Q: The target is the addiction module toxin RelE from Planctomycetaceae, and the binder is a minibinder of 90 residues. Which surface does the binder cover?
Target sequence: MAQNAEGQSEGDETGESDGADGLVVKLHPFAIKEATKKLKNRGKRKHLLDLVDRLKHFGDQRELHDLRIQKVGSFYALKLKGGLLGKINLRIYFAHLLDRNEIVVLKVYKKEEENQIPRHIVLTVENRLEEYLEESALEQLIFDNEKEKGI
Starting binder sequence: MLSREEKIKLLEKFLEEAGEALRSAKEYGEGEEEFFETVEKILELVKPQHRERYRRQFKKHLDWFVKEGSEKGLEMALEDFKQSIPRQFQ

Predicted structure:
Amino acid sequence: MAQNAEGQSEGDETGESDGADGLVVKLHPFAIKEATKKLKNRGKRKHLLDLVDRLKHFGDQRELHDLRIQKVGSFYALKLKGGLLGKINLRIYFAHLLDRNEIVVLKVYKKEEENQIPRHIVLTVENRLEEYLEESALEQLIFDNEKEKGI
Amino acid sequence: MLSREEKIKLLEKFLEEAGEALRSAKEYGEGEEEFFETVEKILELVKPQHRERYRRQFKKHLDWFVKEGSEKGLEMALEDFKQSIPRQFQ
């Protein structure tokens, strides 16, 4: 599959943008576990984390023009292939939570030969997103109450 | 009150039973009632505020598996529930 949209601009693309306040990038614990399991090489894991960190600029075309990102219903897929990853073909599934100024990485999936994302993978990503939204809301409420009481 | 290890063992048993009910539902058109009964047993292990979410998620997996699912996909889905649910134990 050709990645023809990547790397077509060489000039003026490396500057920081005042118009892009960084989104907070968080990783679901199971996505971390999957990345560790799928990428045994420390250099490949560091490369993955560097690319994931760039998602703090999601929505800024100047910052992310060289990344292949596809919308998949209520979430997005970052498609990673080649370079330091070699023959490994990964999909990083993440959600952009506008009301929280967050990017949450929900799954790291090693793509095989299928042309479409398997339905059970979509369901897993959706399940993890729902879980994240529930837990974050509850944890925030509990934390605020403890802070006000001065415990 | 059950220990965390006891809850994990029950969860593993109930997920196995739920999987067999799903296989019966797909192959013979029977087992949906047993599946949901087993799901309710799983949810007794779960904090009340998370039960409706898991119930919906199990129903989505039933609908997917009966209609188009694969055995490999089922095993992966059950493993995901096995990892996810203990985070929400009562």
């Amino acid at each position: 599959m050709a990645q023809n949209a990547e790397g077509q601009s060489e000039g003026d693309e490396t500057g920081e943008s005042d118009g892009a306040d960084g989104l907070v990038v968080k990783l679901h614990p199971f996505a971390i576990k999957e990345a560790t399991k799928k990428l045994k090489n420390r250099g490949k894991r560091k490369h993955l984390l560097d690319l994931v960190d760039r998602l703090k600029h999601f929505g800024d075309q100047r910052e992310l023009h060289d990344l292949r990102i596809q919308k998949v219903g209520s979430f997005y897929a970052l498609k990673l292939k080649g370079g330091l990853l070699g023959k490994i073909n990964l999909r990083i599934y993440f959600a952009h939570l506008l009301d929280r100024n967050e990017i949450v990485v929900l799954k790291v999936y090693k793509k095989e030969e299928e042309n479409q994302i398997p339905r059970h993978i979509v369901l897993t990503v959706e399940n993890r997103l729902e879980e994240y939204l529930e837990e974050s809301a509850l944890e925030q409420l509990i934390f605020d109450n403890e802070k006000e009481k001065g415990i | 009150m059950l220990s965390r290890e006891e809850k994990i063992k029950l969860l593993e048993k109930f997920l196995e039973e739920a999987g067999e009910a799903l296989r019966s539902a797909k192959e013979y058109g029977e087992g949906e009632e047993e599946f949901f009964e087993t799901v309710e047993k799983i949810l007794e292990l779960v904090k009340p505020q998370h039960r409706e979410r898991y119930r919906r998620q199990f129903k989505k997996h039933l609908d997917w598996f009966v209609k188009e699912g694969s055995e490999k996909g089922l095993e992966m889905a059950l493993e995901d529930f096995k990892q996810s649910i203990p985070r929400q134990f009562q």

A: Mostly one long helix of the target, from R119 to L138, plus a short helical stretch around F30 and K33 and two loop residues, H28 and E112. The long helix is rich in acid: E126, E130, E131, E134 and E135. Between the acids lie basic R119 and R128, polar H120, T124 and N127, and greasy L123. The structures and the outcomes alike are computed, by comparing predicted complexes, and none of it is measured.

Q: And which parts of the binder meet that surface?

A: Its helices 3 and 4. On helix 3, H50, R53, R56, Q57 and K60 face the target's acids, while H61 and W64 pack against L123, with W64 also covering R119 and H120. On helix 4, K72 pairs with the target's E112, M76 packs on H120, D80 pairs with R128, Q83 and R87 rest on F30, and R87 and Q88 reach E131 and E135.

Q: Start with the binder's E68, in the loop between those helices, lightly touching the target's R119. Would you expect E68→G to loosen this binder's hold on the target?

A: Yes, the predicted hold loosens, so the starting design remains the incumbent. G68 has no steady contact with the target. The likely reason is charge: glutamate's negative charge suits the nearby R119, and glycine has none to offer.

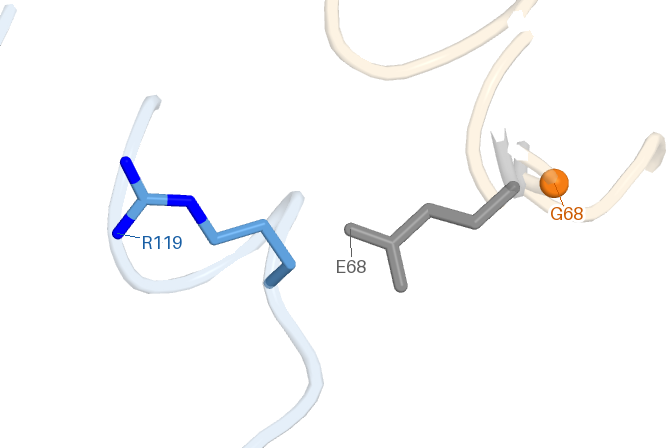
E68→G in close-up, with the old side chain gray, the new residue orange and the target's R119 blue. Each close-up shows one of several predicted models, with close polar atoms joined by dashes; the text follows the consensus of the predictions, so the two can differ.

Q: Next is R53 on helix 3, which packs on the target's E130, E131 and E134 and forms a salt bridge with E134. Predict the direction in which R53→M shifts affinity for the target.

A: Upward; affinity likely rises, and R53→M joins the incumbent. M53 packs on the same three glutamates but gives up the salt bridge. The binder's Y54 gains a hydrogen bond to E131, while K72 loses its bridge to E112. Perhaps packing matters more than charge at this spot, since H50, R56 and Q57 still serve the acids nearby.

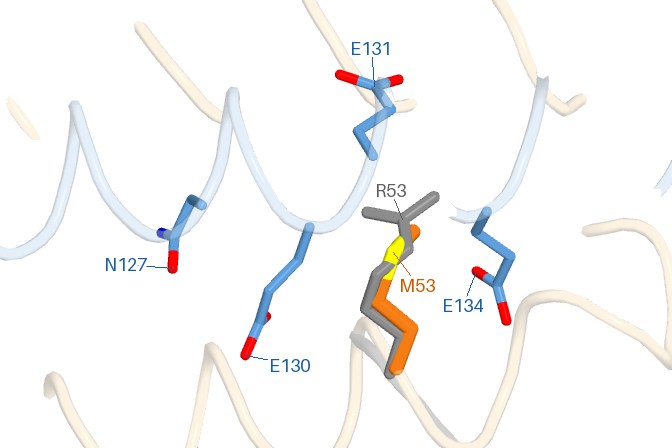
R53→M in close-up, with the target's N127, E130, E131 and E134.

Q: In that incumbent, Y54 hydrogen-bonds to the target's E131, and Q57 packs on N127 and hydrogen-bonds to both N127 and E130. Is complex formation with the target favoured or disfavoured by Y54→F + Q57→D?

A: Strongly disfavoured, by prediction, and the incumbent stays. The binder settles in a different pose, where F54 packs on the target's V24 and K26 and D57 pairs with K26. An aspartate facing this acidic helix would probably be repelled, and phenylalanine cannot replace tyrosine's hydrogen bond. The two mutations came together, so neither can be blamed alone.

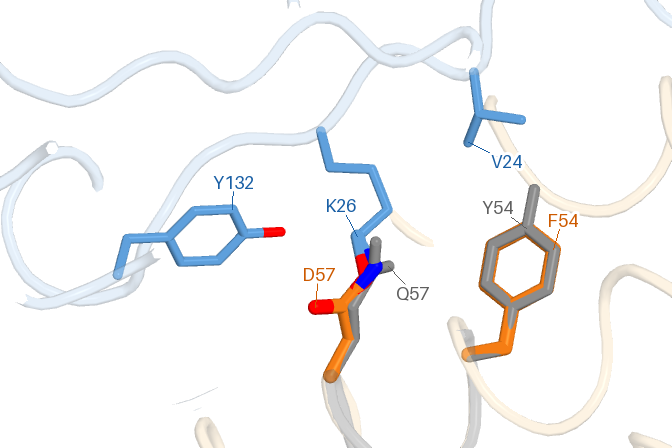
Y54→F + Q57→D, with the old binder laid onto the new pose and the target's V24, K26 and Y132 drawn.

Q: Further along helix 3, H61 packs on the target's L123. Would you kindly tell me whether the H61→Y variant is a gain or a loss for binding, in your view?

A: Seemingly a loss, on the predictions, so the incumbent stands. The contacts don't explain it: Y61 still packs on L123 and adds hydrogen bonds to T124. Elsewhere, the binder's D80 loses its own hydrogen bond to T124 and comes close to the target's E34, a like charge, which may be part of the cost.

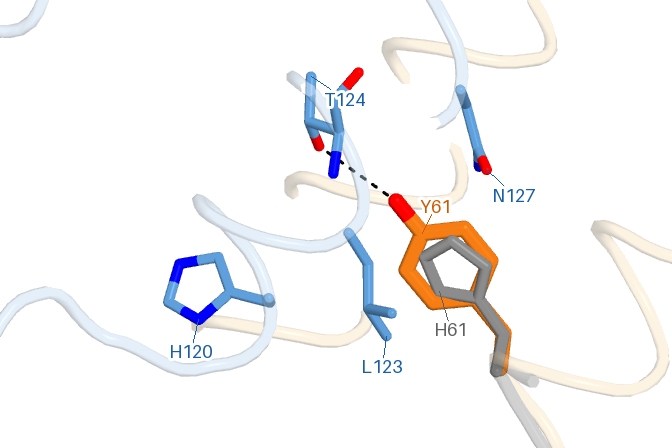
H61→Y in close-up, with the target's H120, L123, T124 and N127.

Q: Back to the loop, where E68 packs on R119 in the incumbent. How does E68→D look for binding?

A: Unremarkable, with predicted binding unchanged and the incumbent kept. D68 is shorter and loses steady contact with R119, yet it keeps the negative charge that glycine lacked. That fits the idea that charge near R119 counts for more than the touch itself. K72 also regains its salt bridge to the target's E112.

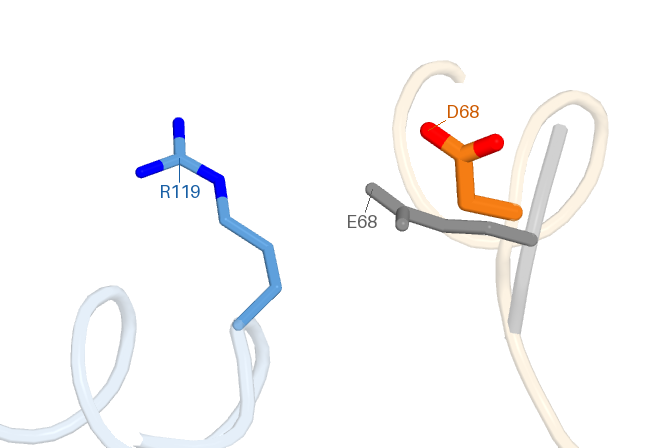
E68→D in close-up, with the target's R119.

Q: Now a pair on helix 4. M76 packs on the target's H120; R87 packs on F30 and bridges E131 and E135. Would you expect M76→L + R87→Y to loosen this binder's hold on the target?

A: Yes, the model has it loosening, and the incumbent is retained. L76 still packs on H120. Y87 keeps F30 and gains a hydrogen bond to K33, but loses both salt bridges, and the binder's Q88 lets go of E135. Losing a positive charge beside two glutamates is a plausible cause, though the pair was not separated.

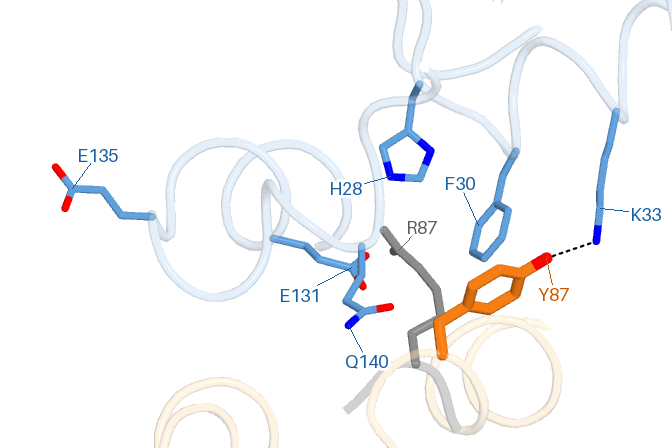
R87→Y in close-up, from the M76→L + R87→Y pair, with the target's H28, F30, K33, E131, E135 and Q140.

Q: S84, also on helix 4, sits lightly against the target's F30 and E131. Predict the direction in which S84→V shifts affinity for the target.

A: Downward; affinity likely drops, and by a lot, so the incumbent holds. V84 actually packs on F30, so a greasy contact is gained. Yet valine is bulkier than serine and has no polar group to offer E131, which may be the problem. The binder's D80 also loses its hydrogen bond to T124.

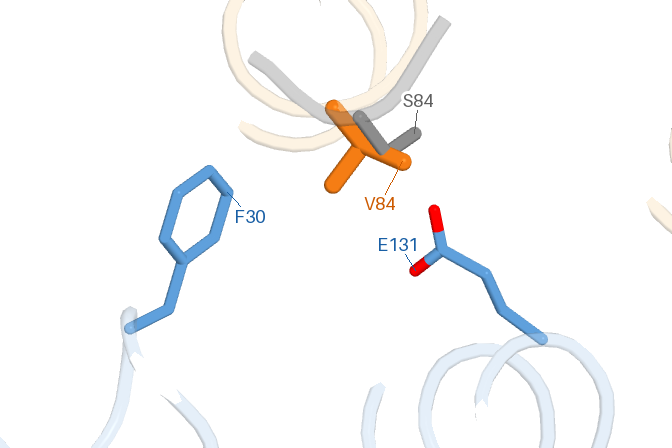
S84→V in close-up, with the target's F30 and E131.

Q: Take D80 itself, which hydrogen-bonds to the target's T124 and forms a salt bridge with R128. Is complex formation with the target favoured or disfavoured by D80→E?

A: Favoured, by prediction, and D80→E joins R53→M in the incumbent. E80 keeps the bridge to R128 and packs on T124 in place of the hydrogen bond. Glutamate has the same charge with a longer reach, which may suit this site better. Around it, K60 gains a hydrogen bond to N127, K72 a bridge to E112, and S84 packing on F30.

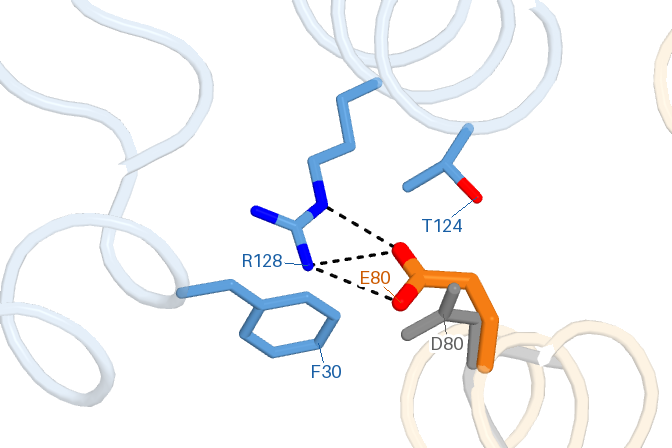
D80→E in close-up, with the target's F30, T124 and R128.

Q: The loop again, with E68 now only brushing R119. Would you kindly tell me whether the E68→R variant is a gain or a loss for binding, in your view?

A: Seemingly a loss, and a large one in the prediction; the incumbent remains. The pose shifts, and R68 pairs with the target's E146 instead. Placing a positive charge where R119 lies close by would likely cause repulsion, which agrees with the results for glycine and aspartate here.

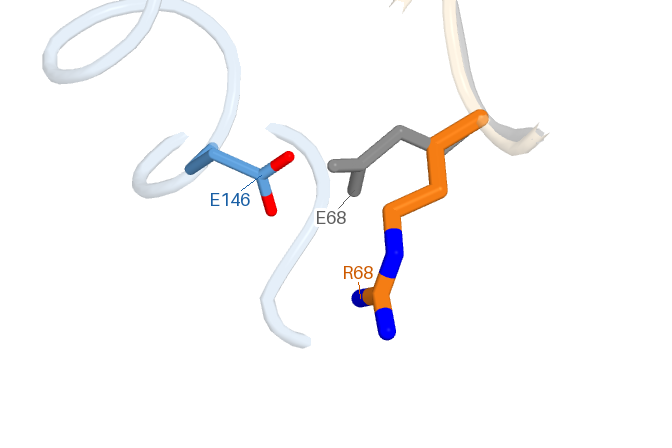
E68→R, with the old binder laid onto the new pose and the target's E146 drawn.

Q: H61→Y returns, now with a change at I85, a helix 4 residue with no steady target contact. How does H61→Y + I85→V look for binding?

A: Unremarkable, with predicted binding about the same and the incumbent unchanged. Y61 again packs on L123 and hydrogen-bonds to T124, and V85 touches nothing on the target. R87 gains a hydrogen bond to H28, while Q49 loses L138 and Y54 loses E131. Tyrosine alone looked worse earlier, on an older incumbent, so whether I85→V compensates is unclear.

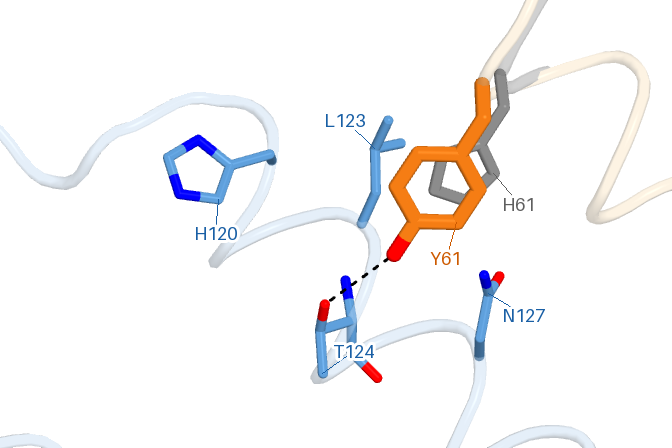
H61→Y in close-up, from the H61→Y + I85→V pair, with the target's H120, L123, T124 and N127.

Q: P86, near the end of helix 4, has no steady target contact either. Would you expect P86→S to loosen this binder's hold on the target?

A: No, the hold is predicted to be unchanged, and the incumbent stays. S86 makes no steady contact. Three contacts elsewhere vanish, Y54 to E131, R56 to E130 and S84 to F30, without a visible penalty, so single contacts in these models deserve caution.

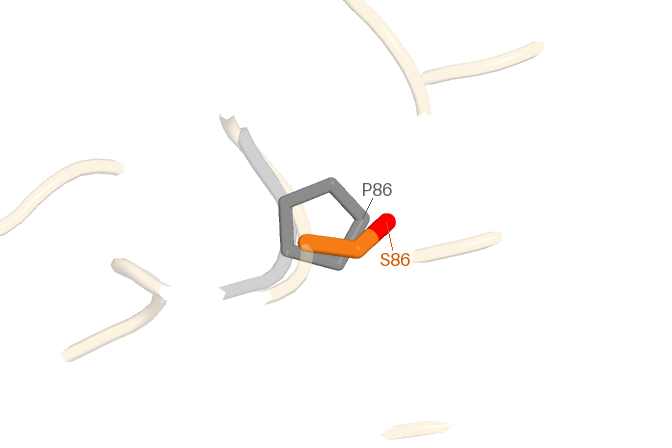
P86→S in close-up, with no target residue near enough to draw.

Q: E17 lies on helix 1, away from the target. Predict the direction in which E17→K shifts affinity for the target.

A: Neither direction; affinity is likely unchanged, and the incumbent carries on. Even a full reversal of charge leaves position 17 without a target contact, so distance probably explains the indifference. Only Q49's packing on L138 drops out.

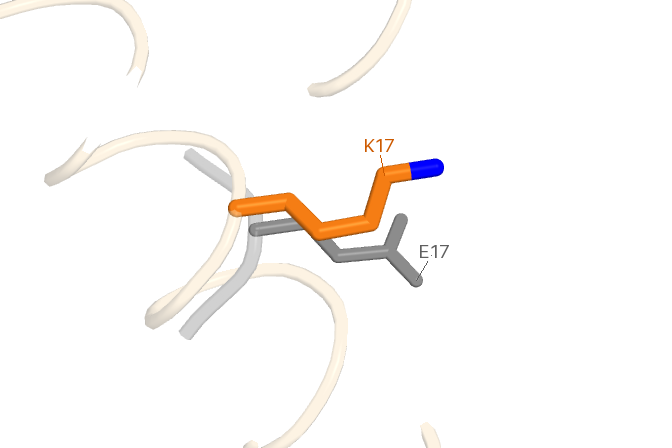
E17→K in close-up, with no target residue near enough to draw.

Q: G73, early in helix 4, lightly touches the target's H120. Is complex formation with the target favoured or disfavoured by G73→L?

A: Heavily disfavoured, by prediction, so the incumbent stands. L73 packs on H120 and K60 packs on L123, but K72 loses its bridge to E112. Glycine has no side chain, and a large one here probably lacks room between the partners.

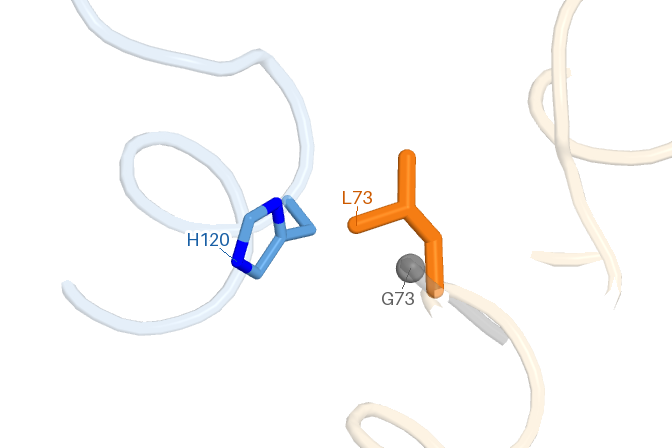
G73→L in close-up, with the target's H120.

Q: F81 on helix 4 just grazes the target's N127. Would you kindly tell me whether the F81→A variant is a gain or a loss for binding, in your view?

A: Seemingly neither; the prediction is a wash, and the incumbent is kept. A81 has no steady contact, and little was there to lose. S84 trades its packing on F30 for a hydrogen bond to E131.

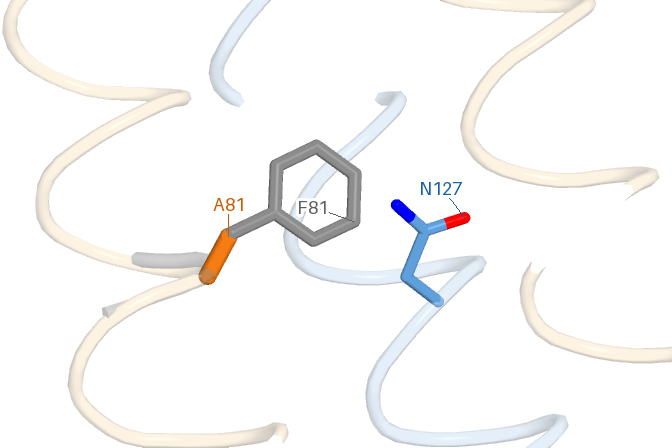
F81→A in close-up, with the target's N127.

Q: M76 still packs on H120, and I85 still touches nothing. How does M76→E + I85→V look for binding?

A: Promising: predicted binding improves, and both mutations enter the incumbent beside R53→M and D80→E. E76 keeps the packing on H120 and adds a hydrogen bond to it, so a polar, acidic partner may suit that histidine. H61 gains a hydrogen bond to N127 and R87 packs on E131, while Y54 loses E131. The credit belongs to the pair, since neither was tried alone.

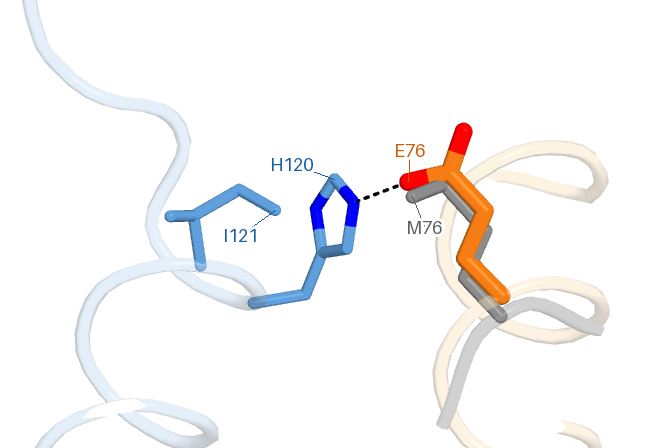
M76→E in close-up, from the M76→E + I85→V pair, with the target's H120 and I121.

Q: W64 packs on the target's R119, H120 and L123, and K72 bridges E112. Would you expect W64→T + K72→Y to loosen this binder's hold on the target?

A: Yes, severely, in the prediction, and the incumbent is untouched. T64 still meets the same three residues, but with a much smaller side chain, and Y72 has no charge for E112. K60 loses E126 and N127, and E76 loses its hydrogen bond to H120. Lost bulk and lost charge are both likely causes, and the pair cannot divide them.

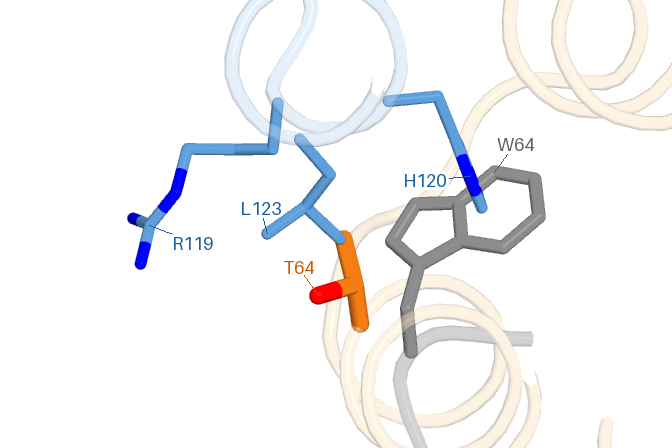
W64→T in close-up, from the W64→T + K72→Y pair, with the target's R119, H120 and L123.

Q: Finally E80, which packs on T124 and bridges R128. Predict the direction in which E80→I shifts affinity for the target.

A: Downward; affinity likely drops sharply, and the incumbent stays. I80 still packs on T124 but cannot pair with R128, so the lost charge is the likely reason. H61's hydrogen bond to N127 goes too.

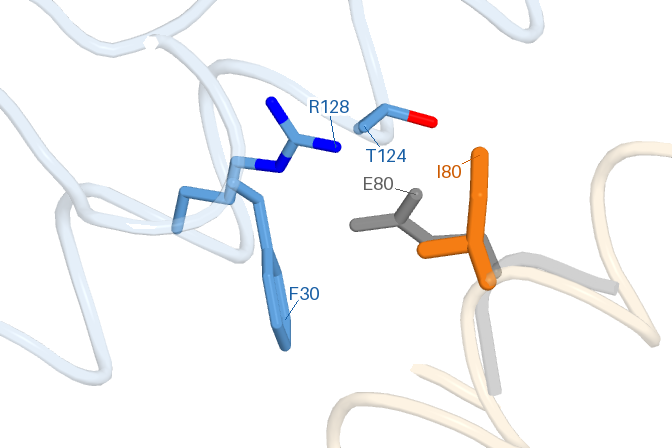
E80→I in close-up, with the target's F30, T124 and R128.

Q: Which design is best overall, then?

A: The incumbent carrying R53→M, D80→E, M76→E and I85→V, predicted to bind far better than the start.
Final binder sequence: MLSREEKIKLLEKFLEEAGEALRSAKEYGEGEEEFFETVEKILELVKPQHREMYRRQFKKHLDWFVKEGSEKGLEEALEEFKQSVPRQFQ

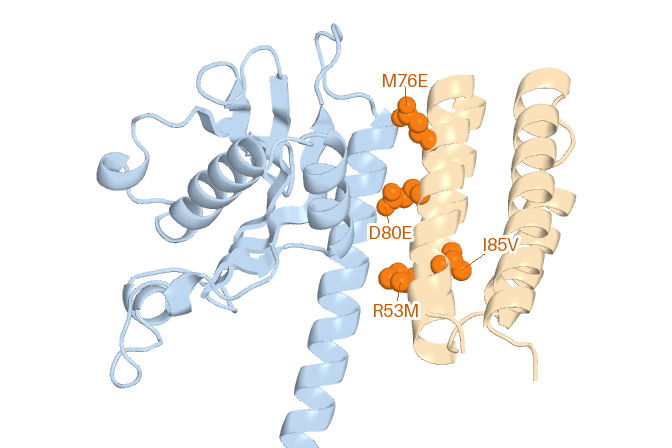
The whole final complex, with the target pale blue, the binder pale orange and the side chains that differ from the start as orange spheres.

Q: What does this target want from a binder?

A: The predictions favor matching its charges position by position. Opposite the acidic helix, R56, K60 and R87 supply positive charge and H50, Q57 and Q88 supply hydrogen bonds; the variants that altered Q57 or R87 lost ground, though each came in a pair. Position 53 is the exception, where methionine's packing is preferred to arginine. Opposite the target's R128, position 80 wants an acid, glutamate over aspartate, and not a greasy isoleucine. Near R119, position 68 wants a negative charge: aspartate serves as well as glutamate, glycine is worse and arginine much worse.

Q: And the rest of the interface?

A: Around H120 and L123, a broad W64 and a glutamate at 76 look favorable, and K72 suits E112, though all three rest on paired mutations. H61 is best left alone, as tyrosine gave a loss once and no gain when paired. Keep positions 73 and 84 small: leucine and valine there were costly despite added packing. Positions 17, 81 and 86 tolerated the changes tried, so they offer freedom but little predicted gain. The broader lesson is to avoid trading a well-placed charge for grease, and not to count a new contact as an improvement by itself.